# Tuning an antibody Fv against an XRE-family helix-turn-helix domain

The starting design is an antibody Fv that sits against a largely helical, positively charged face of its target, the XRE-family helix-turn-helix domain of a DNA-binding transcriptional regulator from Alphaproteobacteria.

Target: MDKDLKRFIAGQLRAYRRAAKLNQAELAERIDRTSEAISNIERGKSLPALDTLMAISQTLGVPIREFFPDQGFDDDKSPNRLRLEAEAQASLRSLSDERAKIALAQLKALASA

Starting design: VH: QVQLQESGPGLVKPSETLSLTCTVSGFSVSEETLHWVRQAPGKGLEWLGVIDDGGSTTYNTPFTSRLTISVDTSKNQFSLKLSSVTAADTAVYYCAREEFLAFDHWGQGTLVTVSS VL: EIVLTQSPDFQSVTPKEKVTITCRASQSVEDTLHWYQQKPDQSPKLLIKHANELESGIPSRFSGSGSGTDFTLTINSLEAEDAATYYCQQSDEKPYTFGQGTKLEIK

A model of the two together, with the target as the first chain:
Amino acid sequence: MDKDLKRFIAGQLRAYRRAAKLNQAELAERIDRTSEAISNIERGKSLPALDTLMAISQTLGVPIREFFPDQGFDDDKSPNRLRLEAEAQASLRSLSDERAKIALAQLKALASA
Amino acid sequence: QVQLQESGPGLVKPSETLSLTCTVSGFSVSEETLHWVRQAPGKGLEWLGVIDDGGSTTYNTPFTSRLTISVDTSKNQFSLKLSSVTAADTAVYYCAREEFLAFDHWGQGTLVTVSS
Amino acid sequence: EIVLTQSPDFQSVTPKEKVTITCRASQSVEDTLHWYQQKPDQSPKLLIKHANELESGIPSRFSGSGSGTDFTLTINSLEAEDAATYYCQQSDEKPYTFGQGTKLEIK
Repeated sequence: MDKDLKRFIAGQLRAYRRAAKLNQAELAERIDRTSEAISNIERGKSLPALDTLMAISQTLGVPIREFFPDQGFDDDKSPNRLRLEAEAQASLRSLSDERAKIALAQLKALASA
Repeated sequence: QVQLQESGPGLVKPSETLSLTCTVSGFSVSEETLHWVRQAPGKGLEWLGVIDDGGSTTYNTPFTSRLTISVDTSKNQFSLKLSSVTAADTAVYYCAREEFLAFDHWGQGTLVTVSS
Repeated sequence: EIVLTQSPDFQSVTPKEKVTITCRASQSVEDTLHWYQQKPDQSPKLLIKHANELESGIPSRFSGSGSGTDFTLTINSLEAEDAATYYCQQSDEKPYTFGQGTKLEIK
């Protein structure tokens, strides 16, 4: 469990840091940490403190949830189902409060049929 | 297909500088943590040092005054220079990539002999 | 510096028998202990990472166990191709260190 989380966060940090075109020293400077601290996280040696992770999230413009793996409760869902749920969430976020209430009522009606 | 390959002279004279290059493919040398390890004939493995993807280096204690590890991004290579060599530096030299703290890929190794 | 002491230094083994090699660290390395196989005139090859994780492509007869200071590499049914020297290596703190090696031969 602990080493799986370290490796997941390591991979996510590295991918997003590279996408932002920052080396480890540049990221470390922006979040007021050492280059060694970033290196240790990305090599799977240590977990970041929560405040470090929040600073990374803000600096890279990446939602903090991207640094946490999905829980095993979602492993029964197909890729098509996961895409469907993501599209539904995005559509809901685009609605006004009034229309979101209507959408919820429609979803509840389908669920109780 | 990650690959690493060491190259350099097989013979170096005492007191001179041993210079080796590791050419990598399948990844960028500037984006990985890379190591040099050596093995004297009939002996075990000895870690020499590391360069991370930010360019920071750490060298094993006996080598801090003689060893330089550097990167050439344009050629996708990283290098080792060991100054003031003696017969004790005769060894097979390996470059290796680190993945989550383990050395998952190694070069084939190159023998360097220090002799007059 | 963390010293890794392997046992035995050398072992002559009959094929299909179980082989156990141990590695003891001079201080805790948690689970950052890895095992490598090196055949004559070849580079080392990663077998087990993080004490007990089998590297992709390595036969399932190889396994690792332990944490902290005491670690074990096991070969469940030795094959002739397993004749090699085996090294443990820690990456908990720099300088990274290797055990002195365990040479296995087939009888």

All structures here are predicted, and all binding outcomes are computed from them rather than measured. Binder residues carry H: or L: for the heavy or light chain, and target residues have no prefix. Numbering is sequential along each chain.

Salt bridges dominate the starting interface. H:E31 pairs with R18, H:E32 with R14, H:D53 with R17 and H:E98 with R43, while L:D31 pairs with K3 and L:E53 with K3 and R7. H:F100 rests against R7, A10 and R43, H:L101 lies along R43 and K45, and L:Y96 hydrogen-bonds to R43. Each round applies several swaps to the running best, initially this design.

1. Q: True or false: with H:D53H/H:L101E/L:N52D/L:E53S, the binder is predicted to bind less well than the running best. A: True, predicted binding falls. The Fv adopts a different pose, where H:H53 has no stable partner and L:S53 hydrogen-bonds to R43 and K45 in place of the bridges to K3 and R7. The new acids, H:E101 and L:D52, pair with R14 and R43 respectively, so moving charges around may encourage a poorer docking arrangement.

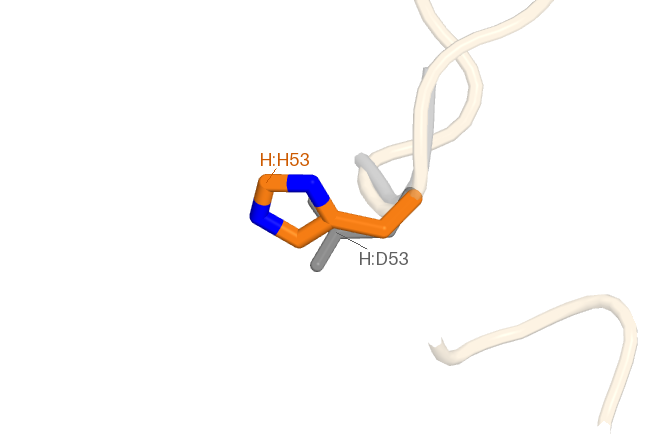
H:D53H with the old binder overlaid on the new pose, old side chain gray and new orange; target residues, blue in close-ups, are too distant to appear. The close-ups each come from a single predicted structure, whose polar contacts are dashed; the discussion ignores those that don't recur across predictions.

2. Q: Is H:D53A/H:E98H/L:D31Q a gain or a loss for binding, in your view? A: Seemingly a loss, going by the prediction. The swaps remove acids that pair with R17, R43 and K3, plausibly costing attraction to this basic surface. The variant cannot be placed reliably, so its contacts are unknown.

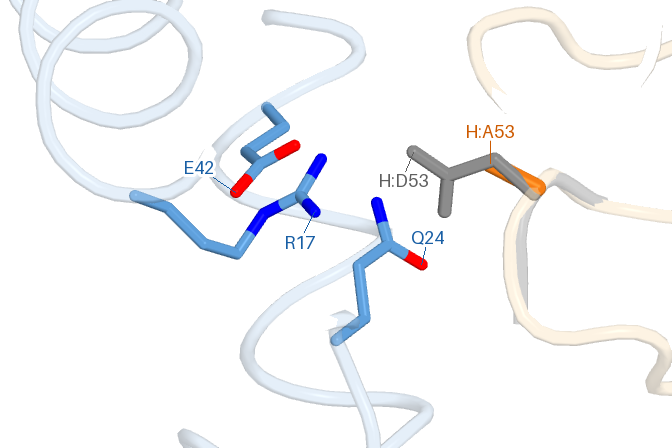
H:D53A overlaid on the earlier pose, with target R17, Q24 and E42.

3. Q: Is H:E31F/H:D52N/H:D53E/H:F100D expected to increase affinity for the target? A: No, a large decrease is expected. No trustworthy pose emerges. Phenylalanine cannot reproduce the H:E31 bridge to R18, and aspartate lacks the broad surface H:F100 lays against R7, A10 and R43. Either could matter, as could the other swaps.

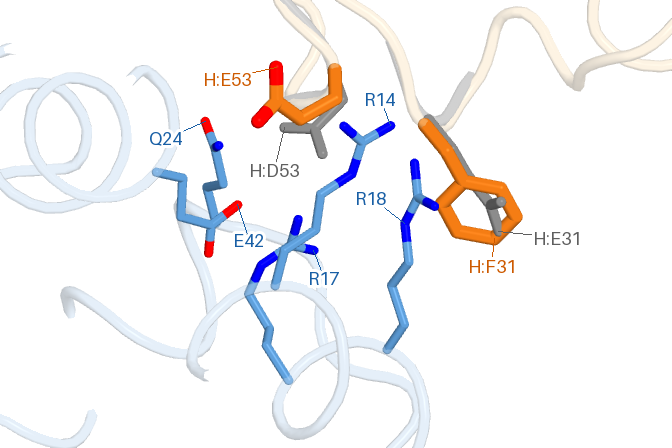
H:D53E and H:E31F overlaid on the earlier pose, with target R14, R17, R18, Q24 and E42.

4. Q: Would H:D52E/H:G55N/H:T58K/L:K94Y bind more weakly than the running best, or more strongly? A: More strongly, the prediction says, and it becomes the running best. H:D52 only grazes Q24 and S39, whereas the longer H:E52 hydrogen-bonds to both and forms a salt bridge with R43. L:K94Y removes a positive charge beside that same arginine. H:N55 brushes N23, H:K58 has no stable contact, and H:D53 leaves Q24 and E42 while gaining a bridge to R18. A better charge match around R43 is a likely explanation, though no swap is tested alone.

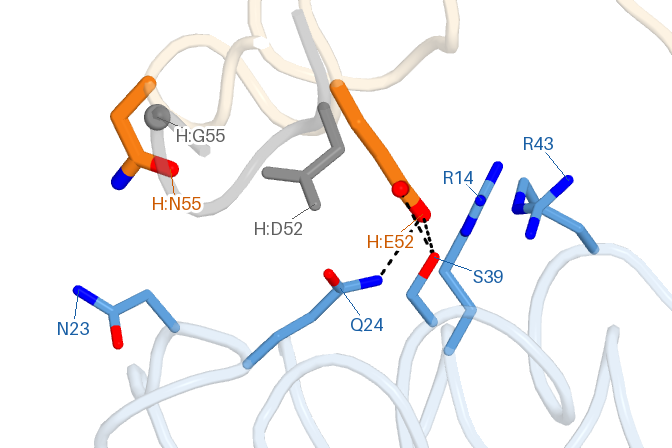
H:D52E and H:G55N with target R14, N23, Q24, S39 and R43.

5. Q: Does H:S30E/H:E31S/L:D92G leave predicted binding unchanged? A: Yes, about unchanged, so the swaps are not kept. Backbone hydrogen bonds persist from H:E30 to R18 and from L:G92 to K45, while H:S31 trades contact with R18 for a backbone bond to R14. Such bonds need no particular side chain, which may explain the tolerance.

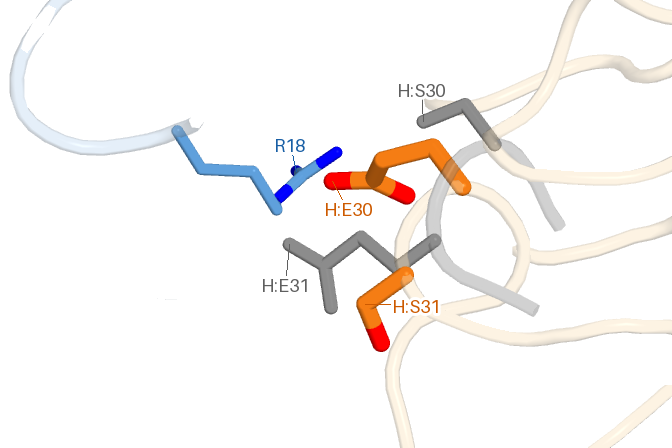
H:E31S and H:S30E beside target R18.

6. Q: Would H:K58R/H:E98D/L:D31E outcompete the running best for the target? A: No, it is predicted to lose by a wide margin. H:D98, a carbon shorter than glutamate, loses the bridge to R43, while the longer L:E31 merely skims its former partner K3. H:R58 finds no lasting contact, and H:E52 stops resting against R43. Every charge is conserved, which suggests that reach and geometry matter too.

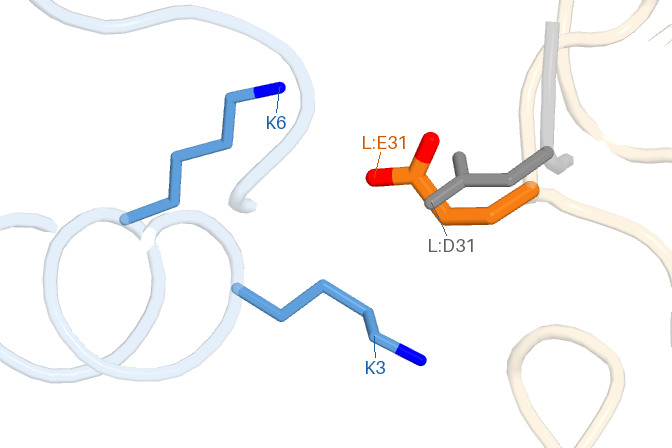
L:D31E near target K3 and K6.

7. Q: True or false: with H:S30H/H:E98R/L:D92G/L:Y96I, modelled binding falls short of the running best. A: True, far short. The variant has no dependable pose, but the old contacts suggest a cause. H:E98R puts a positive charge where an acid pairs with R43, and L:Y96I removes the hydroxyl available to bond with that arginine.

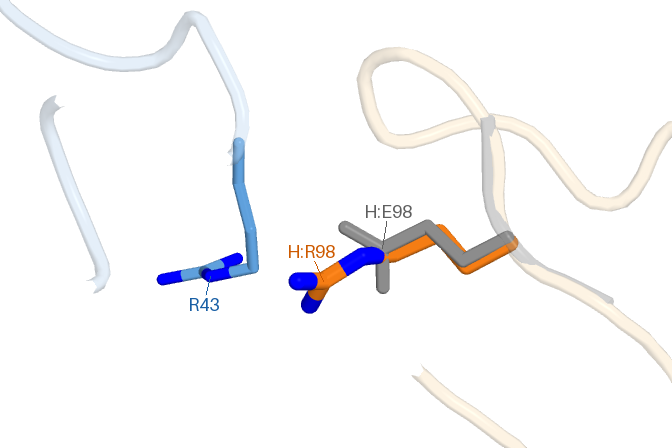
H:E98R overlaid on the earlier pose, with target R43.

8. Q: Would you call H:E31Q/H:E32D/H:D53Q/H:F100L a gain or a loss for binding? A: Seemingly a large loss, as computed. The swaps neutralize acids near R17 and R18, shorten the partner of R14 and remove the ring against R7. With the new placement uncertain, the blame cannot be divided among them.

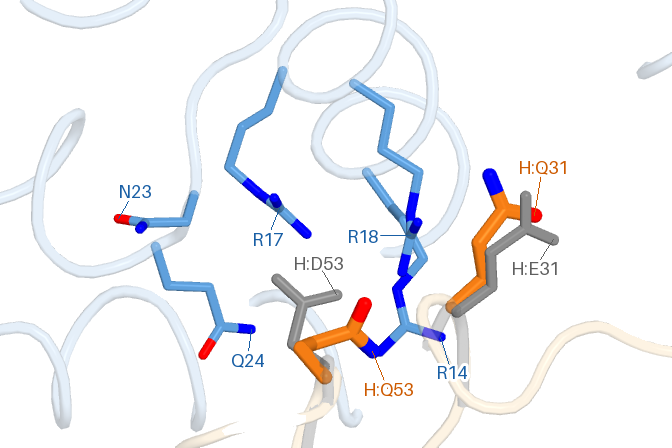
H:D53Q and H:E31Q overlaid on the earlier pose, with target R14, R17, R18, N23 and Q24.

9. Q: Is H:D53A/H:T57P/L:D92G expected to increase affinity? A: Yes, an increase is expected, and this becomes the running best. H:A53 gives up the bridges to R17 and R18, but H:N55 takes over from H:E52 in bonding to Q24, and L:Y94 gains a hydrogen bond to R43. L:G92 keeps its backbone bond to K45. H:P57 has no stable target contact, though proline might stiffen its loop. The contacts only partly explain the gain. H:D53A and L:D92G also appear in losing variants, so their company seems to matter.

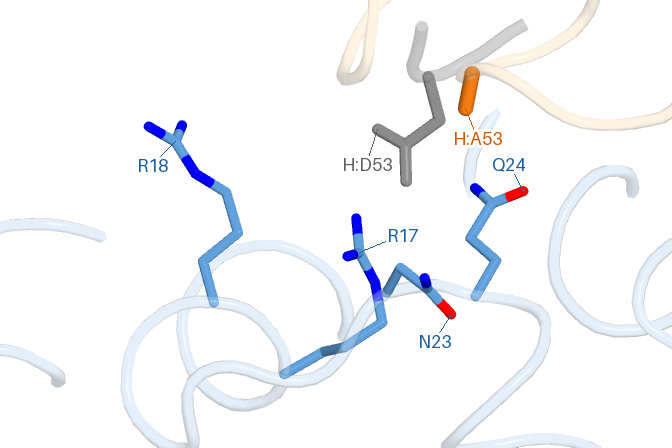
H:D53A with target R17, R18, N23 and Q24.

10. Q: Would H:N55Y/H:E99S/L:Y96H bind more weakly than the running best, or more strongly? A: Much more weakly, by prediction. Bulky H:Y55 loses the hydrogen bond to Q24 and just grazes A25, while the shorter L:H96 loses the bond to R43. Neither H:E99 nor its replacement engages the target steadily, making those lost bonds the likelier cause.

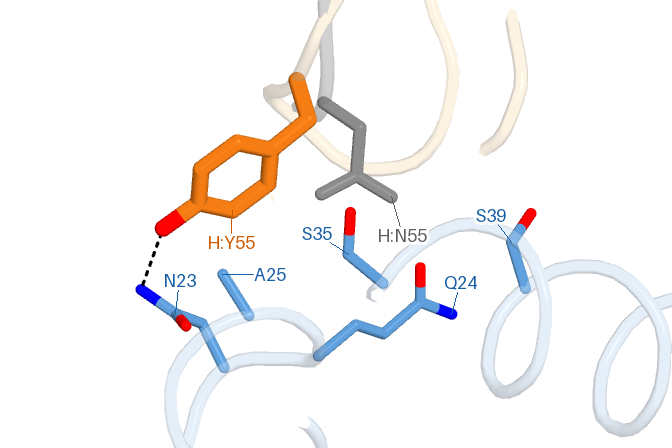
H:N55Y with target N23, Q24, A25, S35 and S39.

11. Q: Does H:E32W/H:L101W/L:S91W leave binding unchanged? A: No, predicted binding goes down. The tryptophans all find something to lean on: H:W32 meets R18, H:W101 covers R7, A10 and R43, and L:W91 reaches R7. However, the pose shifts, the bridges from H:E32 to R14 and H:E98 to R43 vanish, and H:F100 leaves R7. The added bulk apparently fails to repay what it displaces.

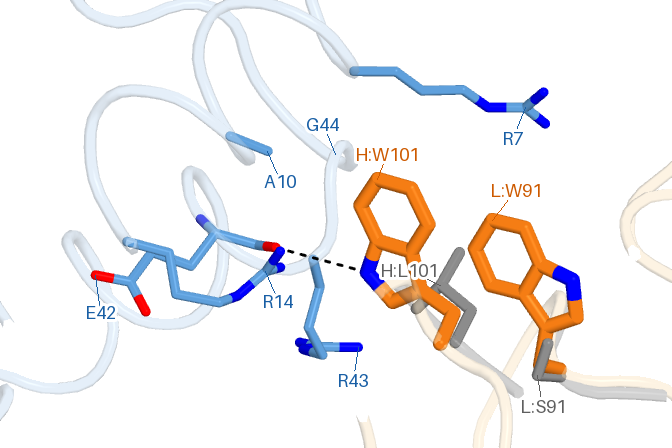
H:L101W and L:S91W, old binder overlaid on the new pose, with target residues including R7, A10, E42 and R43.

12. Q: Would H:E31G/H:T33S/H:N55E/H:F100Y outcompete the running best? A: No, it is expected to lose heavily. H:Y100 keeps R7 and adds A10, H:E55 bonds to the backbone of Q24, and H:S33 stays at the fringe of R43. But glycine removes the H:E31 bridge to R14, H:E32 loses that partner too, and L:E53 releases K3. Since H:E31S is tolerated in round 5, the wider loss of bridges may matter more than that one side chain.

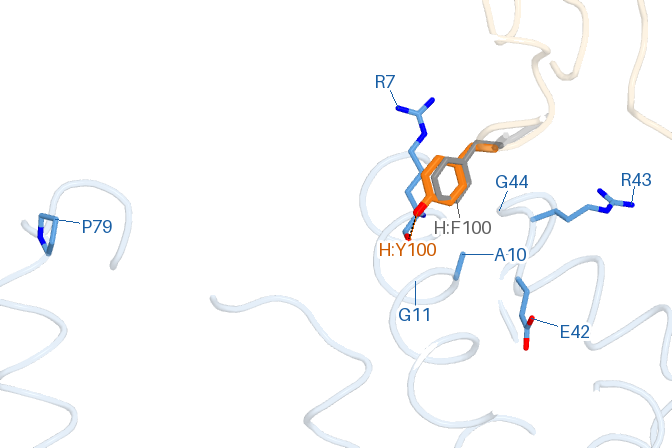
H:F100Y with target residues including R7, A10 and R43.

13. Q: True or false: with H:E31W/H:R97T/H:E99W, the binder is predicted to trail the running best. A: True, and by a long way. H:W31 exchanges the R14 bridge for a backbone bond to R17 and contact with R18 and K21. H:W99 gains contact with A10, G11 and R14, while H:E52 stops resting against R43. H:R97 has no stable target contact, but replacing it could disturb the adjoining loop. The contacts alone do not explain so large a drop.

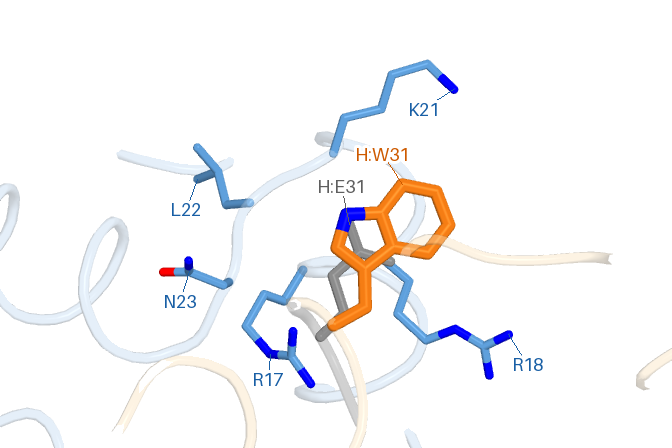
H:E31W, old binder overlaid on the new pose, with target residues including R17, R18 and K21.

14. Q: In your view, is H:E52N/H:N55Q/L:N52D/L:G92D a gain or a loss? A: Seemingly a large loss in predicted binding. The Fv docks differently, and H:N52 and H:Q55 retain none of their predecessors' hold on S39, R43 and Q24. L:D52 now pairs with R43, and L:D92 leaves K45 for R14 and R18. As in round 1, which shares L:N52D, relocated acids may favor a competing pose.

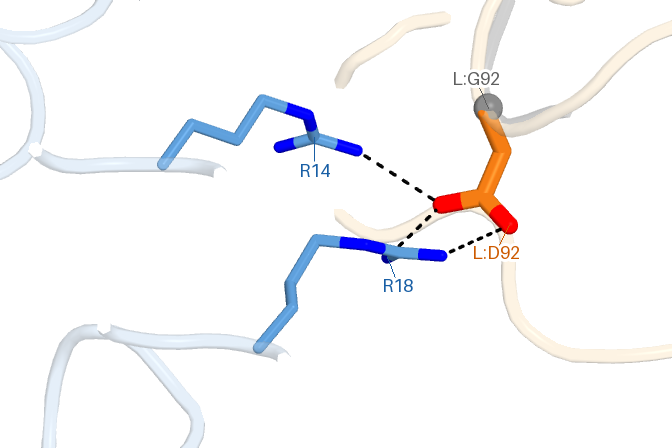
L:G92D, old binder overlaid on the new pose, with target R14 and R18.

15. Q: Is H:E32W/H:E98D/L:H50K expected to increase affinity? A: No, a steep decrease is expected. No reliable pose is found, but the swaps remove an acid facing R14, shorten one facing R43 and put a lysine beside K3, where repulsion is plausible.

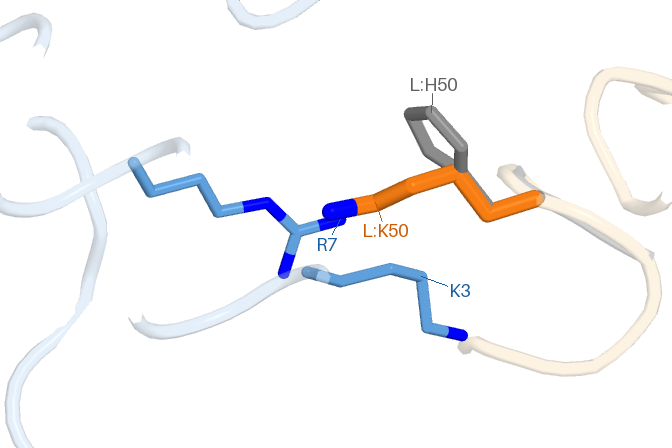
L:H50K overlaid on the earlier pose, with target K3 and R7.

The overall best comes from round 9 and carries H:D52E/H:D53A/H:G55N/H:T57P/H:T58K/L:D92G/L:K94Y. It is predicted to bind far better than the start, with moderate confidence in its modelled interface.

Final design: VH: QVQLQESGPGLVKPSETLSLTCTVSGFSVSEETLHWVRQAPGKGLEWLGVIEAGNSPKYNTPFTSRLTISVDTSKNQFSLKLSSVTAADTAVYYCAREEFLAFDHWGQGTLVTVSS VL: EIVLTQSPDFQSVTPKEKVTITCRASQSVEDTLHWYQQKPDQSPKLLIKHANELESGIPSRFSGSGSGTDFTLTINSLEAEDAATYYCQQSGEYPYTFGQGTKLEIK

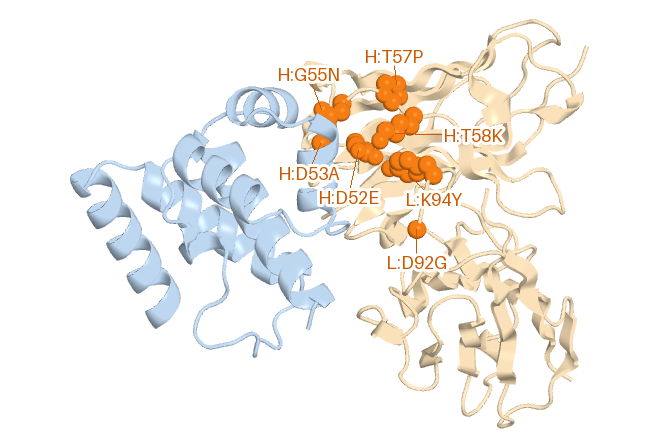
The final complex, target pale blue and binder pale orange, with side chains that differ from the start as orange spheres.

What does this target want? Swaps always arrive in groups, so single-position lessons are inferences. Above all, the predictions favor surrounding R43 with glutamates at H:E52 and H:E98 and hydrogen-bonding tyrosines at L:Y94 and L:Y96. They also favor acids facing R14 (H:E32, with the more replaceable H:E31) and facing K3 and R7 (L:E53, joined at K3 by L:D31).

Packing comes from aromatic H:F100 against R7, aliphatic H:L101 against R43 and K45, and L:H50 against K3. The small amide of H:N55 suits Q24, and H:K58 pairs with E36 in the final model. Small residues suffice at H:A53 and at L:G92, which holds K45 through its backbone.

The predictions disfavor variants that shorten or reverse the charge of H:E98, replace L:Y96, add tryptophans at the expense of salt bridges, or move acids to sites that invite another pose. On this basic surface, they favor acids with the right position and reach over simply having more of them.